Minibinder substitutions against the exodeoxyribonuclease 7 small subunit

The target is the small subunit of exodeoxyribonuclease 7 from Lachnospiraceae, an enzyme that degrades single-stranded DNA.

Target sequence: MIMDKEMSIEEAMQELTAVMEQLEEPSRPLEDSFTLYTRGMELVKLCNEKIDMVEKKLIVLNNEDPVR

The site is a long, mostly helical surface. Nonpolar target residues such as M20, L23, F34, Y37, M41, V44, I51 and L58 run along it, with charged ones such as E10, K45 and E55 nearby. The binder is a 94-residue minibinder that meets this surface with two helices.

Starting binder: RERKKKEEEERKKKIEREIKIIIEMLRRLRKLLPKLIPAGKRILKRFEKELKKGPPGESPSEEKREIARIFKEFLKEAMELLEEIDERIERLEN

The predicted pose of the binder on its target:
């Protein structure tokens, strides 16, 4: 179970791009489109969560002042 | 003391470079996310049509209504996230 640590933001964005291309197919069955869209939203949320974690960590480190 | 101050300055420059990488990643997500919104609206329309074709004389099942509700929530989340990404980019650039 090393899903989040192994899947980088780059890998998640690559899969998201592939999902988007599949969603563009005009004859895709509705159930398949629902599954793809759900996966796409999961990937978007995953990317956002990882970026948010790094963003918050850097903000804390940037505000750190050990010389005070 | 001089070494420690130089190391701190180098660490700050590394943090600034990481901030620029984060901004780039947010912009890539911002570019992809708007494509999901039209696709989701099209899928929701198709699904709502299927709901109306359900068994005659009965409302759609609670399960099917829940699926439609989940899809509408996904669309709302995508639009909200797009706005949040823009705000976060502005904060990191300033």
């Amino acid at each position: 179970m090393i899903m989040d640590k192994e899947m980088s933001i780059e890998e998640a964005m690559q899969e998201l791009t592939a999902v988007m291309e599949q969603l563009e197919e005009p004859s895709r069955p509705l159930e398949d489109s629902f599954t793809l869209y759900t996966r796409g939203m999961e990937l978007v949320k995953l990317c956002n969560e990882k970026i948010d974690m790094v963003e918050k960590k850097l903000i804390v480190l940037n505000n750190e002042d050990p010389v005070r | 003391r001089e070494r420690k101050k130089k190391e701190e300055e180098e660490r700050k420059k590394k943090i600034e470079r990481e901030i620029k990488i984060i901004i780039e990643m947010l912009r890539r997500l911002r570019k992809l996310l708007p494509k999901l919104i039209p696709a989701g609206k099209r899928i929701l329309k198709r699904f709502e049509k299927e709901l109306k074709k359900g068994p005659p004389g009965e409302s759609p099942s609670e399960e099917k209504r829940e699926i439609a509700r989940i899809f509408k929530e996904f669309l709302k989340e995508a639009m909200e996230l797009l706005e949040e990404i823009d705000e976060r980019i502005e904060r990191l650039e300033n």

All structures and binding outcomes here come from computation, and none from experiment. Substitutions are always in the binder. Each mutant is built on and compared with the template, meaning the best design so far.

I15M+L26F is predicted to weaken binding sharply. In the template, I15 lies against target L58, L61 and N62, and L26 against target I51. The model cannot place the mutant reliably, so its contacts are unknown and neither substitution can be singled out.

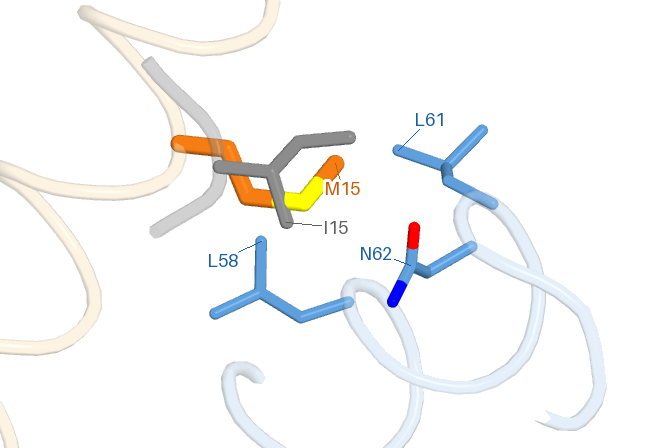
I15M beside target L58, L61 and N62, with the old side chain gray, the new one orange and target residues blue. These views use one predicted model apiece and draw its polar contacts as dashes; only those that persist from model to model count as bonds in the text.

L36K+E77D is far less likely to bind, by the model. L36 rests on target M20 and Y37, and E77 forms a salt bridge with target K45. No dependable mutant pose emerges. Lysine may bring a charge into a nonpolar patch, and the shorter aspartate may struggle to reach K45.

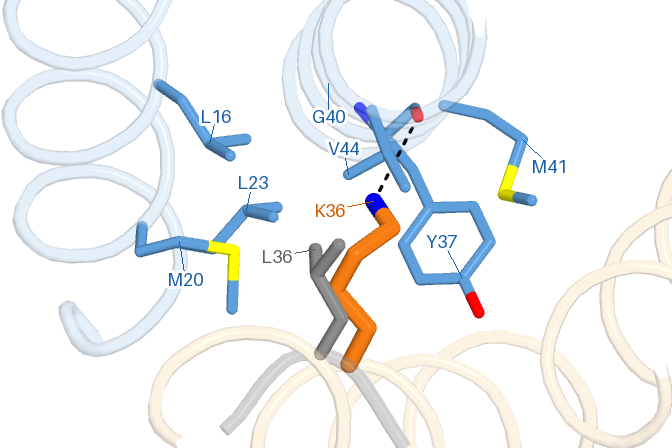
L36K with target M20, Y37 and neighboring residues.

I19R+E63L is predicted to strengthen binding and becomes the template. I19 only grazes target L58, whereas R19 packs against it as binder E18 loses its hold there. Position 63 has no lasting target contact in either form. Arginine's long nonpolar stem may cover L58 well, though leucine's tendency to form helices could also contribute.

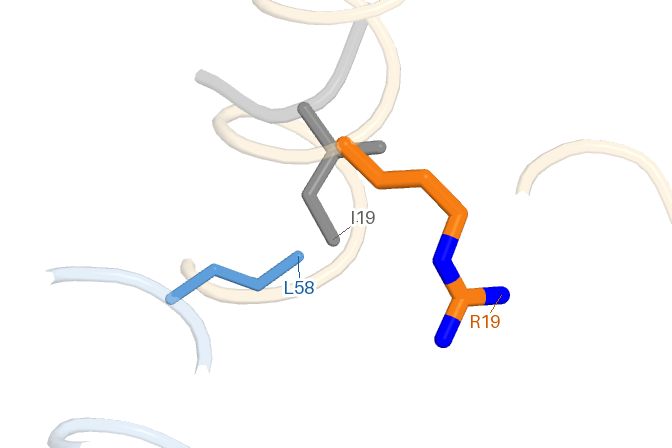
I19R next to target L58.

I22R+L26Y is expected to hurt badly. I22 sits against target V54, E55 and L58. R22 gives up L58 but reaches I51, hydrogen bonds to its backbone and forms a salt bridge with E55. Y26 stays on I51. Binder R88 gains a salt bridge with target D52, while binder L29 and L81 both lose target N48. The new polar contacts seem not to make up for disturbed packing.

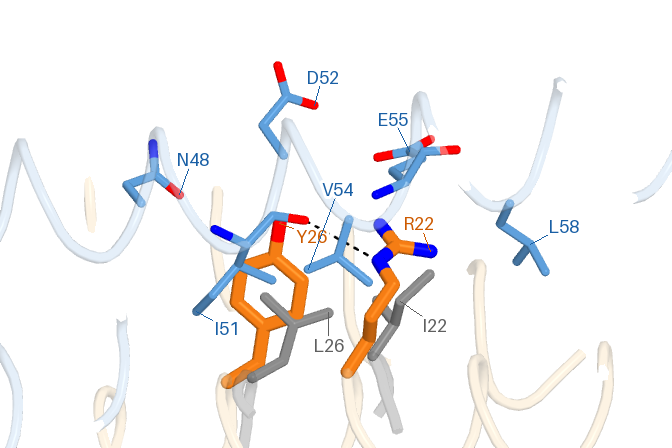
I22R+L26Y among target I51, V54, E55 and L58.

I43A+E50W underperforms in silico. I43 covers target S33 and Y37, but A43 merely brushes L30. W50 lies on target L30, as E50 does. The likely cost is the space alanine leaves, for which the bulky tryptophan offers no new partner.

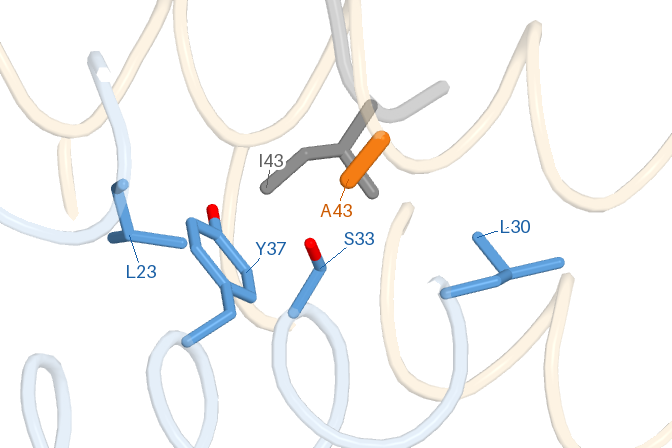
I43A near target L30, S33 and Y37.

R28K+I43L leaves predicted binding about the same, and the template stays. K28 keeps arginine's contact with target M13 but loses the salt bridge to E10. L43 covers target S33 and Y37 just as isoleucine does. The bridge appears dispensable here, and leucine seems an adequate stand-in.

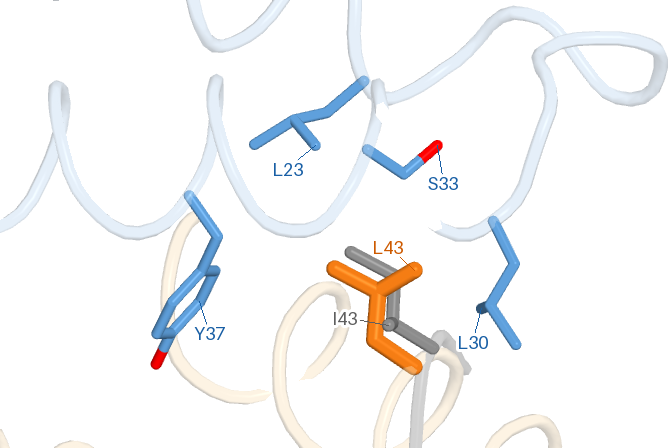
I43L near target S33 and Y37.

I15V+E18N makes little difference in silico and is not kept. V15 retains target L58 and L61 and adds N62, so a smaller nonpolar side chain seems sufficient. E18 only skims target V54 and L58, and N18 only skims L58, so little is at stake there.

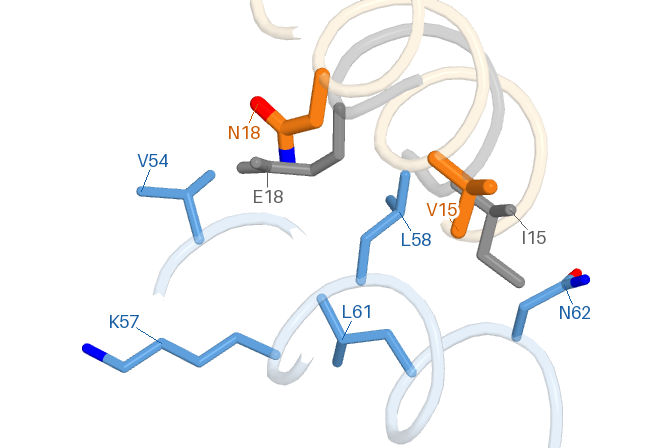
I15V+E18N with target V54, L58, L61 and N62.

E18V+L36V is expected neither to help nor to hurt, so the template stands. V18 makes firmer contact with target L58, and binder R11 picks up target E64. V36 still packs against target M20 and Y37, though the backbone hydrogen bond to Y37 goes. Set beside the mutant carrying L36K, this suggests that nonpolar character matters more at 36 than exact size.

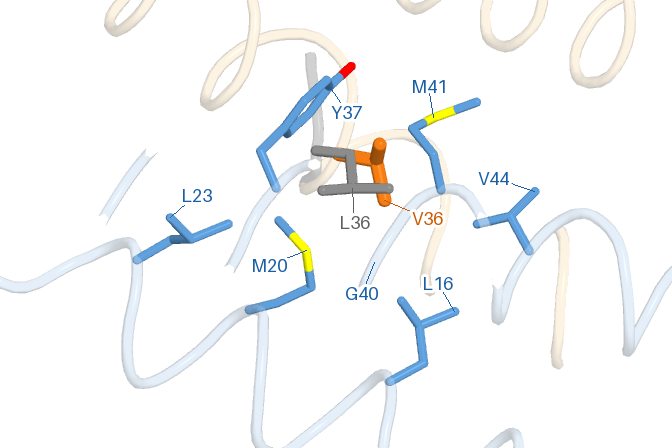
L36V with target M20, Y37 and neighboring residues.

E50Y+R88N is predicted to destabilize the complex severely. Y50 keeps glutamate's contact with target L30. R88 hydrogen bonds to target N48 and forms a salt bridge with E55, whereas the short, neutral N88 hardly reaches E55. Losing those polar links is the likelier cause, although the tyrosine may share the blame.

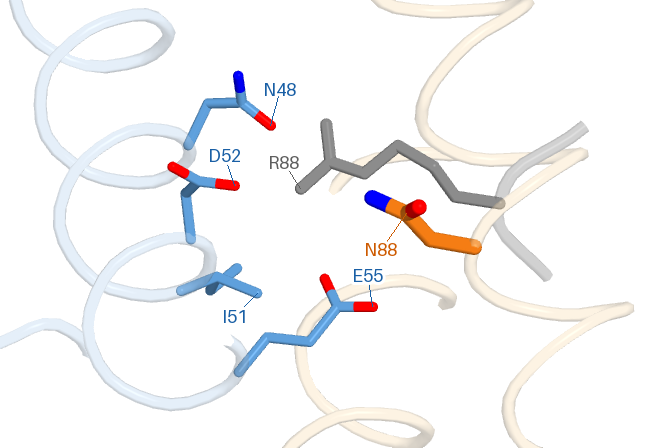
R88N facing target N48, D52 and E55.

I22T+F74M is about as likely to bind as the template, by the model, and is not adopted. T22 only grazes target I51, V54 and L58, and binder I15 loses L58. M74 preserves phenylalanine's contacts with target Y37, T38 and M41, so a flexible nonpolar chain can apparently replace the ring. The contacts do not explain why the looser fit at 22 goes unpenalized.

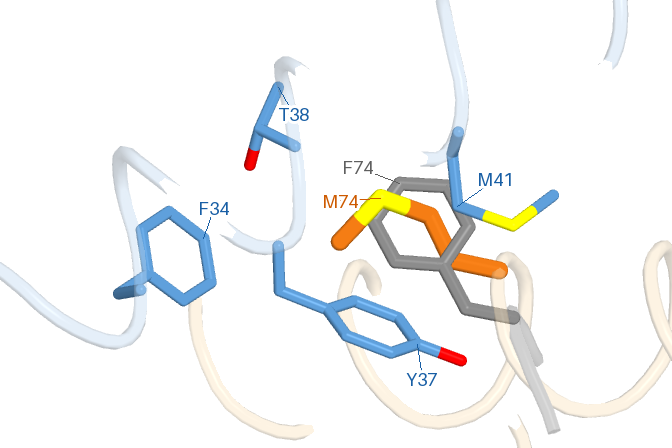
F74M against target Y37, T38 and M41.

L26V+F71L performs on a par with the template in silico and is set aside. V26 still meets target I51, and L71 still meets F34 and Y37. Elsewhere, binder L36 gains target V44, and R88 gains I51 and a salt bridge with D52. Both positions seem to accept a smaller nonpolar residue.

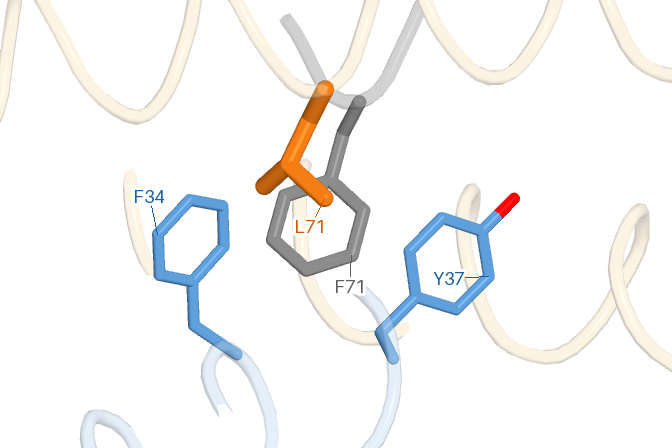
F71L beside target F34 and Y37.

With F71L+R88P, binding is predicted to weaken greatly. L71 again keeps target F34 and Y37, but P88 loses the bonds to N48 and E55. Binder R91 takes up a salt bridge with E55, L29 trades target N48 for M13, and K35 loses target M20. Since F71L is tolerated alongside L26V, suspicion falls on proline, which removes arginine's charge and reach and may also distort the helix.

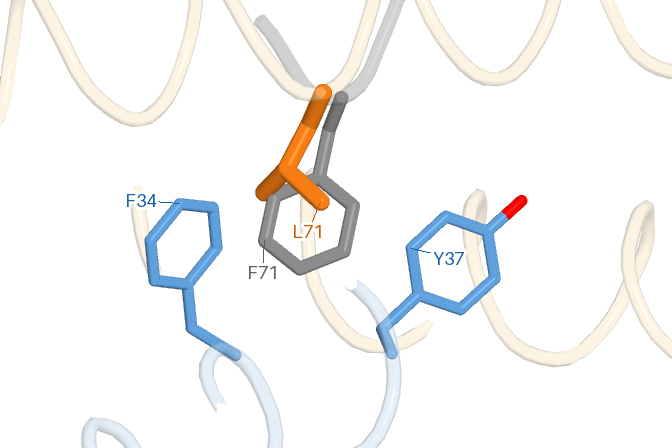
F71L with target F34 and Y37.

R11K+A39I is predicted to stabilize the complex and is carried forward as the template. Position 11 remains marginal, with lysine brushing target L61 as well as the E64 and D65 that arginine skims. A39 meets only target L23, while I39 spans M20, L23 and Y37. Filling this nonpolar patch is the more plausible source of the gain.

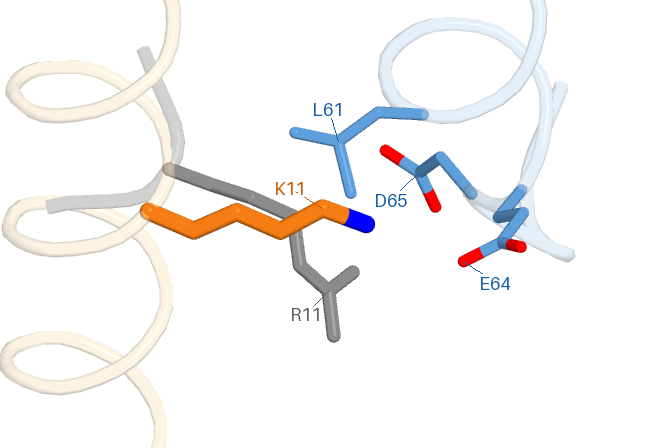
R11K near target L61, E64 and D65.

L33F+I39L is less likely to bind, by the model. F33 contacts target V44 just as leucine does. L39 keeps target M20 and L23 but exchanges Y37 for E24. Leucine branches farther from the backbone than isoleucine and may fit the patch less well, or the ring at 33 may be too bulky.

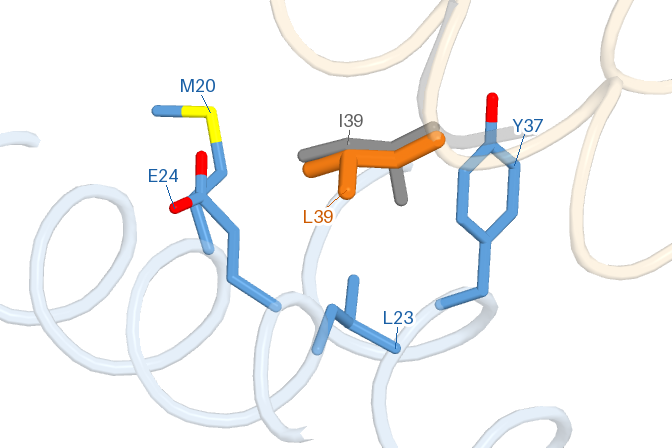
I39L among target M20, L23, E24 and Y37.

L26N+L33F is expected to hurt. The polar N26 largely lets go of target I51, and F33 again stays on V44. Binder R88 gains I51, but binder E84 comes close to the like-charged target D52. Lost packing and repulsion could account for the result, and L33F, shared with the previous mutant, is also suspect.

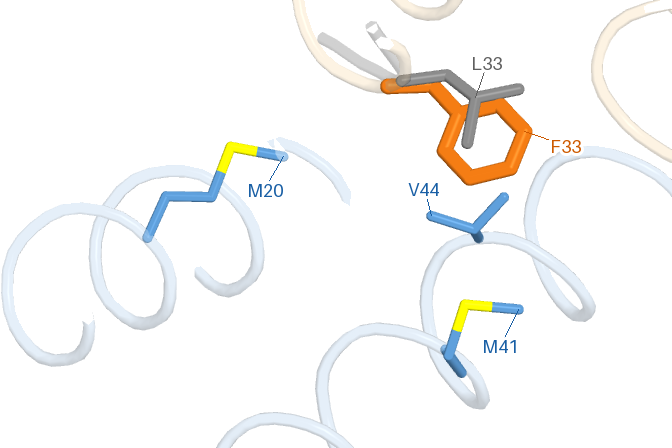
L33F near target M20, M41 and V44.

I15S+I43H underperforms the template in silico. S15 exchanges packing on target L58, L61 and N62 for a hydrogen bond to N62. H43 keeps target S33 and adds packing and a backbone hydrogen bond with L23. Hydrogen bonds, which compete with water, appear a poor trade for nonpolar cover here.

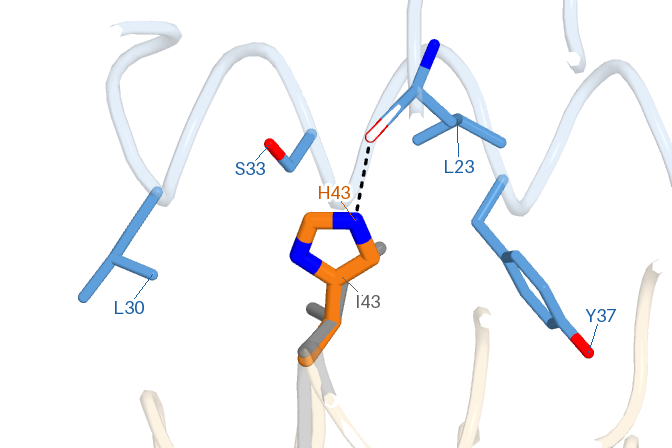
I43H with target L23, S33 and Y37.

I67F+F71L outperforms the template in silico and replaces it. The partners are unchanged, with 67 on target F34 and 71 on F34 and Y37. F71L brings no gain in its earlier pairings, which points to I67F or to the combination. A ring at 67 may cover F34 more fully, with the smaller leucine making room.

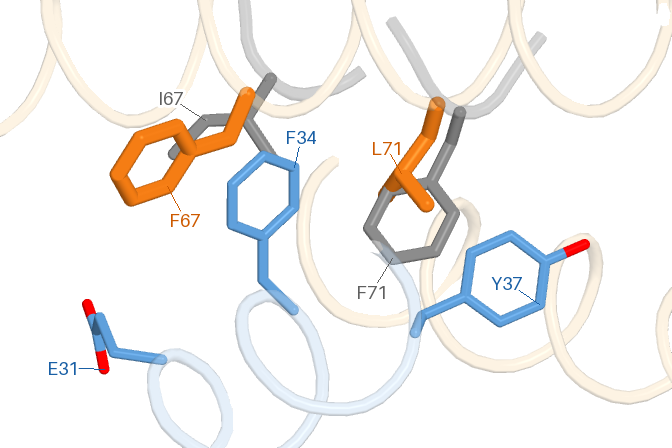
I67F+F71L with target E31, F34 and Y37.

The best design overall carries R11K+I19R+A39I+E63L+I67F+F71L. It is predicted to bind far better than the starting binder, and the model is confident in its interface.

Final binder: RERKKKEEEEKKKKIERERKIIIEMLRRLRKLLPKLIPIGKRILKRFEKELKKGPPGESPSELKREFARILKEFLKEAMELLEEIDERIERLEN

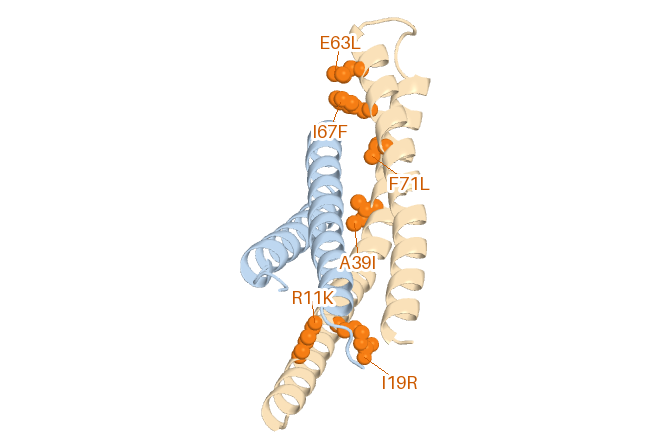
The final complex, with the target pale blue, the binder pale orange and side chains that differ from the start as orange spheres.

The predictions favor continuous nonpolar cover along this target. On the binder's first helix, that means aliphatic residues at 15 for target L58 and L61, at 26 for I51, at 33 for V44, at 36 for M20 and Y37, and at 43 for S33. Isoleucine suits 39, against target L23 and Y37, and arginine suits 19, against L58. On the second helix, they favor F67 with L71 around target F34, and phenylalanine or methionine at 74. The polar anchor to keep is binder R88, which reaches target N48 and E55. E77 opposite target K45 is also prudent to retain.

The predictions disfavor mutants with polar or charged residues at 15, 26 or 36, aromatic rings at 26, 33 or 50, arginine at 22, alanine or histidine at 43, or asparagine or proline at 88. Because the substitutions come in pairs, each single-position preference is an inference.